Nanobody design against a mycobacterial carboxymuconolactone decarboxylase family protein

Target, from Mycobacterium sp.: MARTPLGTISEYTRHGDNPTPPNLALSIGHPTALADANLALFGCLARGDVSARFRKLATLSVAAVLRNGYEWGHHAPTAAGVGISKKCVDAIRNGERGVLDDSDQLIVDYAAAVERQDVSDDLWRRISAELTVPQQVQLTTLSALYGFYSRIQVALQVDQDLGYDSEF

Starting nanobody, numbered sequentially: EVQLVESGGGLVQPGGSLRLSCAASGFTFYDEEMSWVRQAPGKGLEWVSYIEKNSDTANYADSVKGRFTISRDNSKNTLYLQMNSLRAEDTASYYCARGFDWPYGYDVWGQGTLVTVSS

The predicted pose of the binder on its target:
Amino acid sequence: MARTPLGTISEYTRHGDNPTPPNLALSIGHPTALADANLALFGCLARGDVSARFRKLATLSVAAVLRNGYEWGHHAPTAAGVGISKKCVDAIRNGERGVLDDSDQLIVDYAAAVERQDVSDDLWRRISAELTVPQQVQLTTLSALYGFYSRIQVALQVDQDLGYDSEF
Amino acid sequence: EVQLVESGGGLVQPGGSLRLSCAASGFTFYDEEMSWVRQAPGKGLEWVSYIEKNSDTANYADSVKGRFTISRDNSKNTLYLQMNSLRAEDTASYYCARGFDWPYGYDVWGQGTLVTVSS
């Protein structure tokens, strides 16, 4: 049961009877300006230079490291939308190697290392060979941001959204 | 002001077809990822389809693959969803959304358009 009541977010309320914003977004909305600032930050990353596929791989990777059921419930069902097969999603969930292609596995490994705070020089060399400087920074920031959301979700005991699985 | 406005919803019989439109304004449409998301009564949000920015690459939820087609007309700032072989379980409010990666990946939403599939 959530420790704090749901707050507000300006972007969702500007569109009338839009679907209920996710509980995470509303939980940060004390005050509204805090939720709006988070949405703006995420929007910069979503409109940035990292592909939707790589962003989803990073998101799933961090959620798997943290065993985060809230984020897994939201992101695993939409992986197909960026071409990530169920077999690959299961591999990320279980830490299984040899299933993802080398490029996807590199992204998964990097995001996990960001969350664990153990990015080695070798891993950095491999990432920096594949990504531009803007992409390097954006992928790193996004990976760290999902750790940030997870800490909020756990501390405030944010409830899973209606219709989403709550188990990792 | 950034806006998305859906249209084209309505009542349709099972097996029928419907085409949804989403008019975008207030931003550089062709440079944004766009999605269709739906919500059945009493259910949570379900991602339906996604189309990449500056690309004709599209992807679909398994529940609609082969039946629905997302497309965009950048000259008209309009996103489309062609829905064929409709089933009762497709009954929902359909939302056009800018972005992808939930929970904060959709920073602009339309008001939705209701699709009811019923005999």

All structures and effects described here were computed, and none was measured by experiment.

1. The likely effect of N59Q, W102H and P103K was much weaker binding. In CDR3, W102 had hydrogen-bonded to target H74 and H75, while P103 lay against target P22. N59, in CDR2, had bonded to the backbone of target G81. The mutant could not be placed reliably, so its own contacts were unknown.

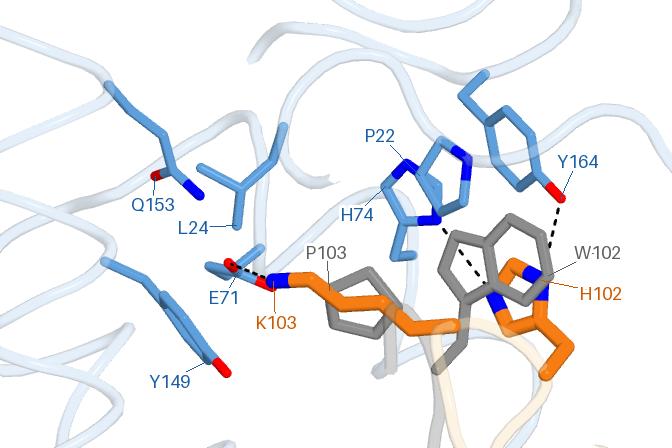
W102H and P103K near target P22 and H74, with old side chains gray, new ones orange and target residues blue. In every panel, a dashed line is a polar contact in that particular model; some don't hold up in repeat predictions, and the text doesn't count them.

2. N59T, Y104R and G105Q were predicted to reduce affinity sharply, again without a dependable pose. Binder Y104 had rested on target L24, F42 and Y149, a hydrophobic patch that probably suited a charged arginine poorly.

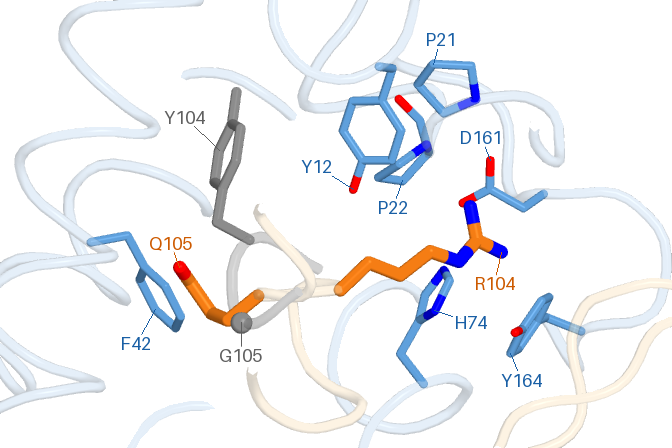
Y104R and G105Q, laid onto the earlier pose, near target P22, F42 and H74.

3. With E32G, F100V and D107Q, the modelled complex was far weaker and its geometry uncertain. The replacements removed the acids beside target R47, including the salt-bridging D107, and shortened the side chain that had reached target K56, T78 and V82.

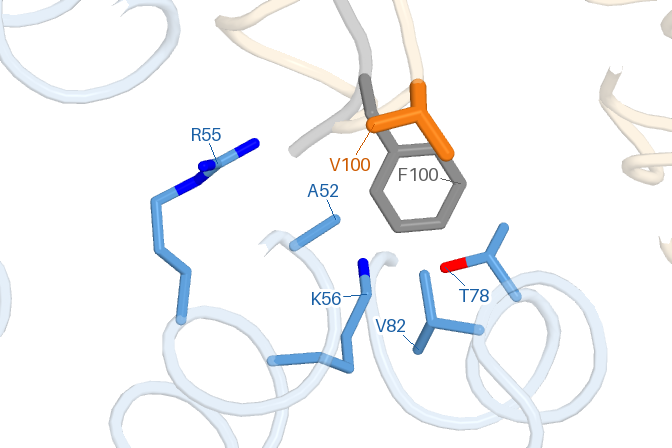
F100V among target K56, T78 and V82.

4. Predicted affinity was compromised by R98N, D101S and V108R. Serine could not keep the salt bridge from binder D101 to target K56, and only grazed target F42. R98N removed a positive charge near target R47, but V108R put another there, probably cancelling any relief.

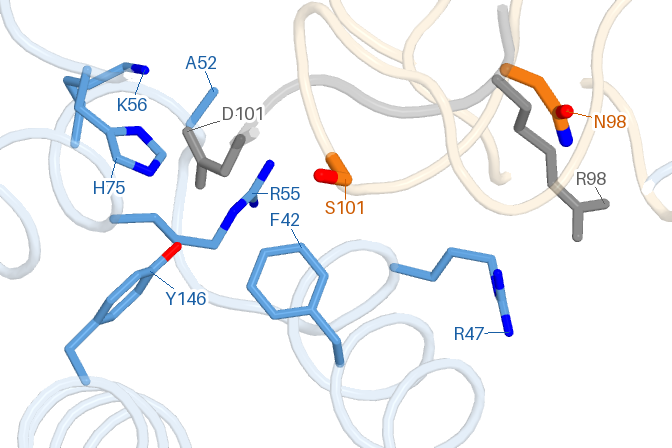
D101S and R98N with target F42, R47 and K56.

5. After Y50R, F100I and V108I, computed affinity was much lower, and no credible pose emerged. Binder Y50 and F100 had both leaned on target V82. Losing these rings together, and adding a cation near a basic surface, may have been too costly.

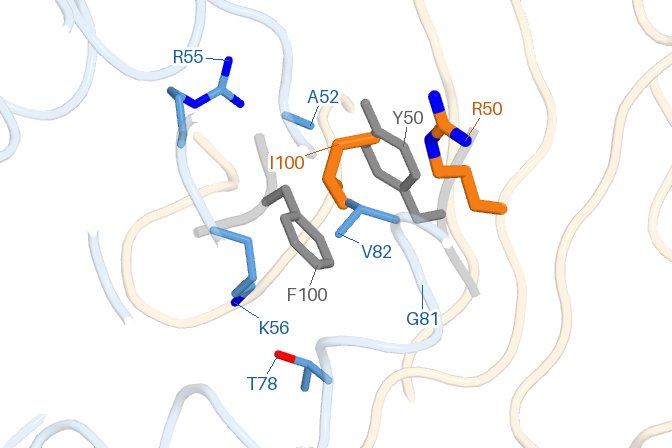
F100I and Y50R near target A52, K56 and V82.

6. The mutant with P103Y, Y104W and D107Q underperformed the working design in the prediction. Y103 reached target Y70, H74 and H75, and W104 traded target L24 for Y146. However, the binder lost its backbone hydrogen bond to target Y12 and its salt bridge to target R47, and the added aromatic packing apparently did not compensate.

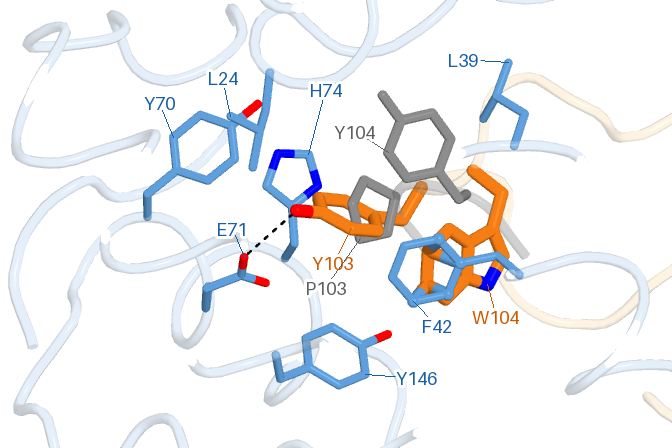
Y104W and P103Y with target F42, Y70, H74 and Y146.

7. E32K, E33D and G105V were expected to weaken binding greatly, and left the binder's position unresolved. Plausibly, lysine was repelled by target R47, the shorter aspartate struggled to keep the salt bridge to target R55, or valine crowded target F42.

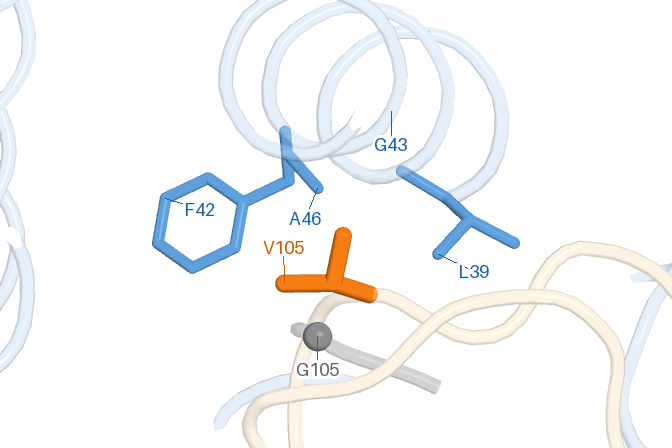
G105V beside target L39, F42 and G43.

8. F100I, Y104L and D107H were predicted to be about affinity-neutral. I100 made little contact, and the salt bridges to target K56 and R47 disappeared. In apparent compensation, L104 fitted against target A25, F42 and Y149, while H107 packed on target Y12 and L39 and formed a backbone hydrogen bond with target T13. The starting sequence remained the working design.

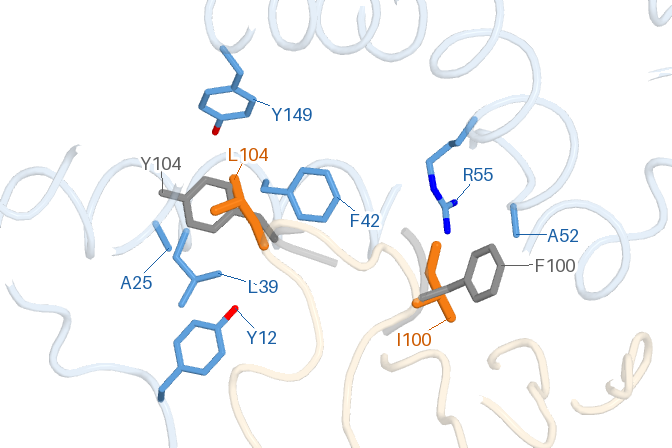
Y104L and F100I with target A25, F42, A52 and Y149.

9. When K53Y, F100I and G105D were introduced, the predicted complex was much weaker, with no trustworthy pose. Since F100I had just been tolerated in other company, suspicion fell on the bulky Y53 near target R47 and G48, or the charged D105 beside target F42.

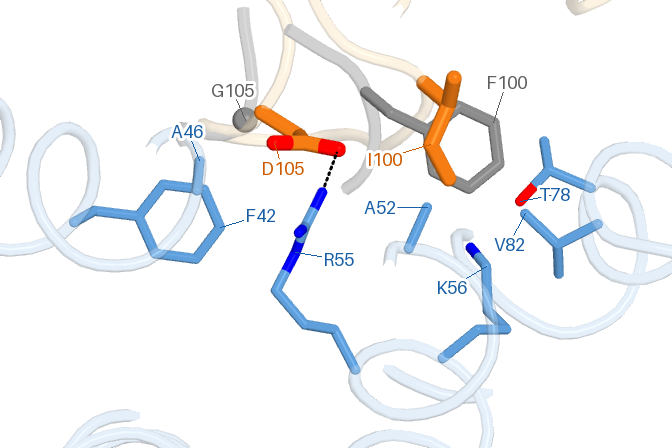
F100I and G105D near target F42, K56 and V82.

10. Computed affinity improved with W102Q, Y104L and Y106F, and this mutant became the working design. Q102 gave up target P22 but still packed on H74 and kept the backbone bond to H75. L104 covered target L24, A25, F42 and Y149, suggesting that this patch needed no aromatic ring. F106 stayed peripheral.

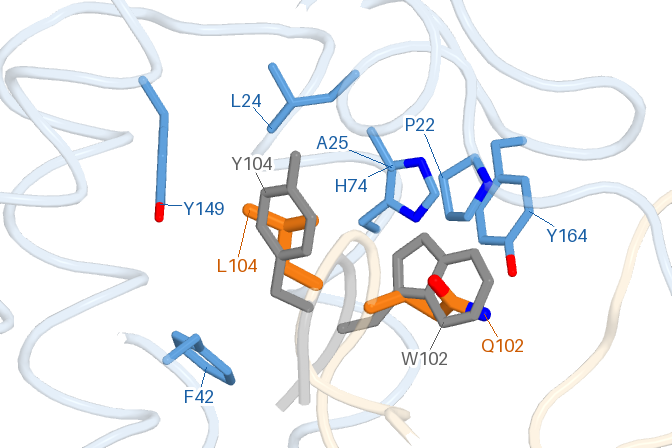
Y104L and W102Q with target L24, A25, F42, H74 and Y149.

11. After E32A, N54Y and Q102Y, predicted affinity was much higher, and all three were carried forward. Y102 packed among target P22, H74 and Y164 and hydrogen-bonded to the backbone of target T20, a fit suited to a ring with a polar tip. It was the likeliest contributor, though never tested alone. Neither A32 nor Y54 held a steady contact, and the salt bridge from binder E32 to target R47 was lost.

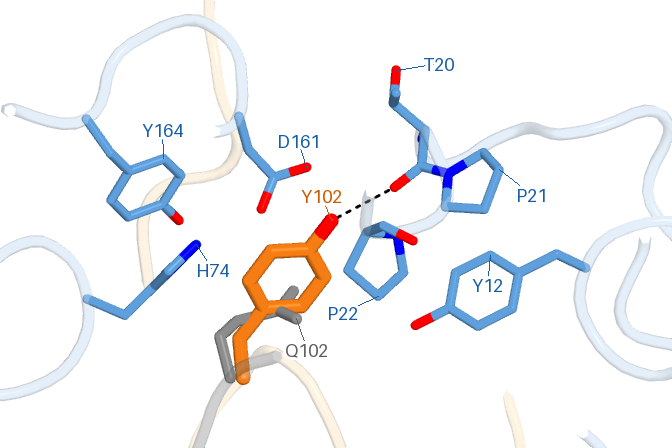
Q102Y among target T20, P22, H74 and Y164.

12. The mutant carrying Y102L, L104I and F106R fell far short of the working design in modelled binding. L102 left the tyrosine's site for target F42, and I104 moved from target L24 and Y149 toward N38 and L39. R106 only brushed target Y12, while framework Q39 of the binder lost its hydrogen bonding to target T20.

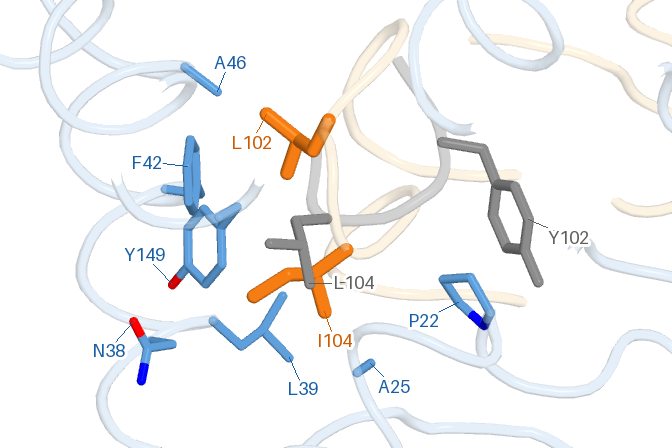
L104I and Y102L with target P22, A25, L39 and F42.

13. F100Q, Y102L and L104I were likely to weaken binding severely. The pose shifted, Q100 and L102 made only glancing contacts, and I104 again left target L24 and Y149. The replacements shared with the previous mutant were the natural suspects, but could not be separated.

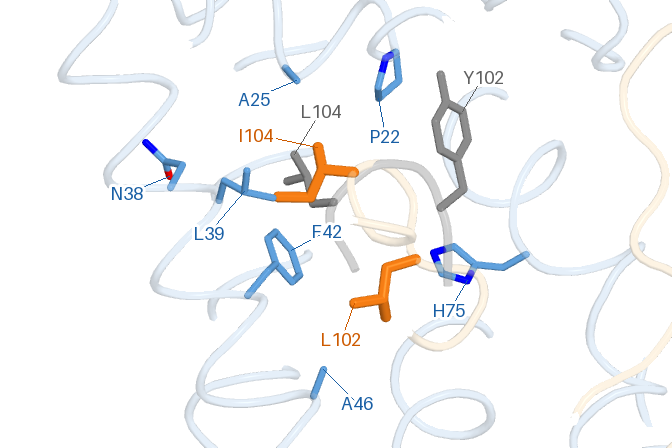
L104I and Y102L with target P22, F42, A46 and H75.

14. E33I, Y50F and Y102F were predicted to be strongly affinity-reducing. I33 could not form the salt bridge to target R55, and F50 moved from target A52 to V82. F102 kept target H74 but lost P22, Y164 and the bond to T20, hinting that the hydroxyl had helped seat the ring.

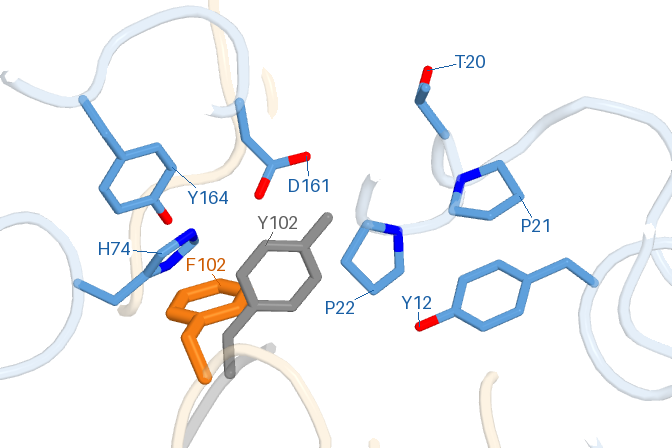
Y102F near target T20, P22, H74 and Y164.

15. With K53R, N59G and F106M, the modelled complex was tighter, and this became the working design. R53 bonded to the backbone of target R47 and G48, as lysine had. G59 gave up the hydrogen bond to target G81, and M106 remained marginal. Elsewhere, binder F100 regained target T78, and binder D101 switched its salt bridge from target K56 to R55. The contacts did not clearly explain the gain.

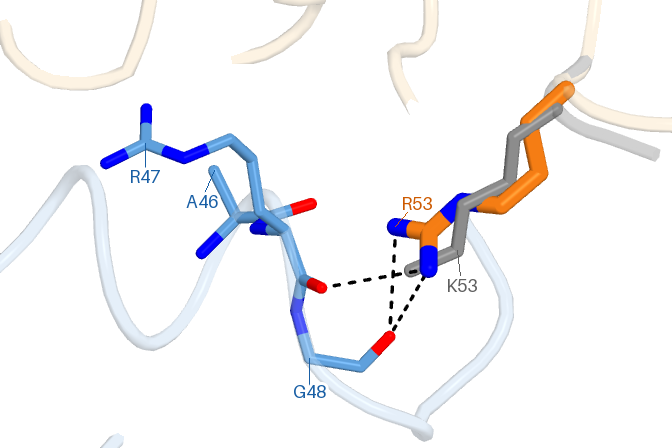
K53R beside target A46, R47 and G48.

16. Predicted affinity was badly compromised by R53G, F100Y and D101G. Y100 added a hydrogen bond to the backbone of target T78, but the glycines gave up the bonds to target R47 and G48, the salt bridge to R55 and the packing on F42. They may also have loosened the binder's loops.

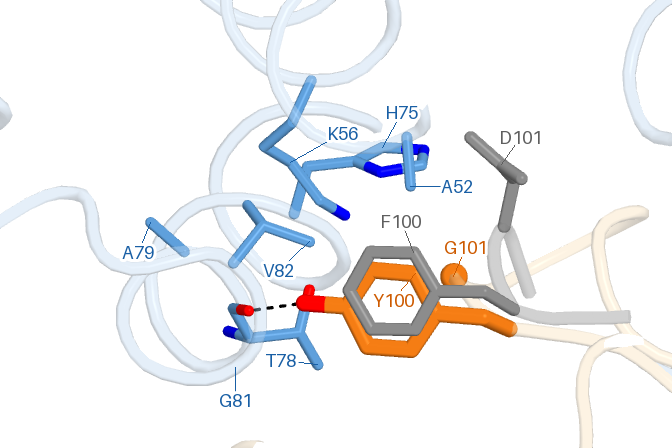
F100Y and D101G near target K56, H75, T78 and V82.

The best design was mutant 15, which carried E32A, K53R, N54Y, N59G, W102Y, Y104L and Y106M. It had a confidently modelled interface and was predicted to bind far better than the start.

Final sequence: EVQLVESGGGLVQPGGSLRLSCAASGFTFYDAEMSWVRQAPGKGLEWVSYIERYSDTAGYADSVKGRFTISRDNSKNTLYLQMNSLRAEDTASYYCARGFDYPLGMDVWGQGTLVTVSS

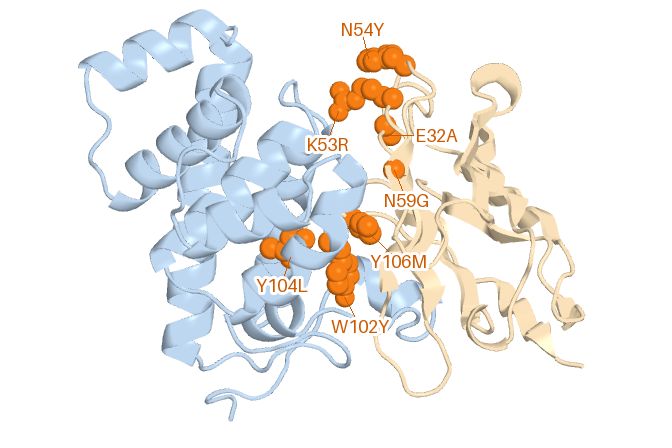
The final complex, with the target pale blue, the binder pale orange and side chains that differ from the start as orange spheres.

Because replacements always came in groups, the preferences at individual positions are inferences. The predictions favored a CDR3 with tyrosine at 102, against target P22, H74 and Y164, proline at 103, and leucine at 104, on the hydrophobic patch of target L24, A25, F42 and Y149. Binder F100 and Y50 covered the surface around target A52 and V82, supported by framework L45, W47, Y95 and W109.

The target's basic residues were best met by acids, with binder E33 and D101 facing R55 and D107 facing R47, although histidine at 107 was tolerated in one combination. Arginine or lysine at binder position 53 supplied hydrogen bonds to the target backbone, while E32 and N59 were dispensable. The predictions argued against stripping those salt bridges without compensation, adding positive charge beside target R47, pairing leucine at 102 with isoleucine at 104, or replacing binder G105 with anything larger.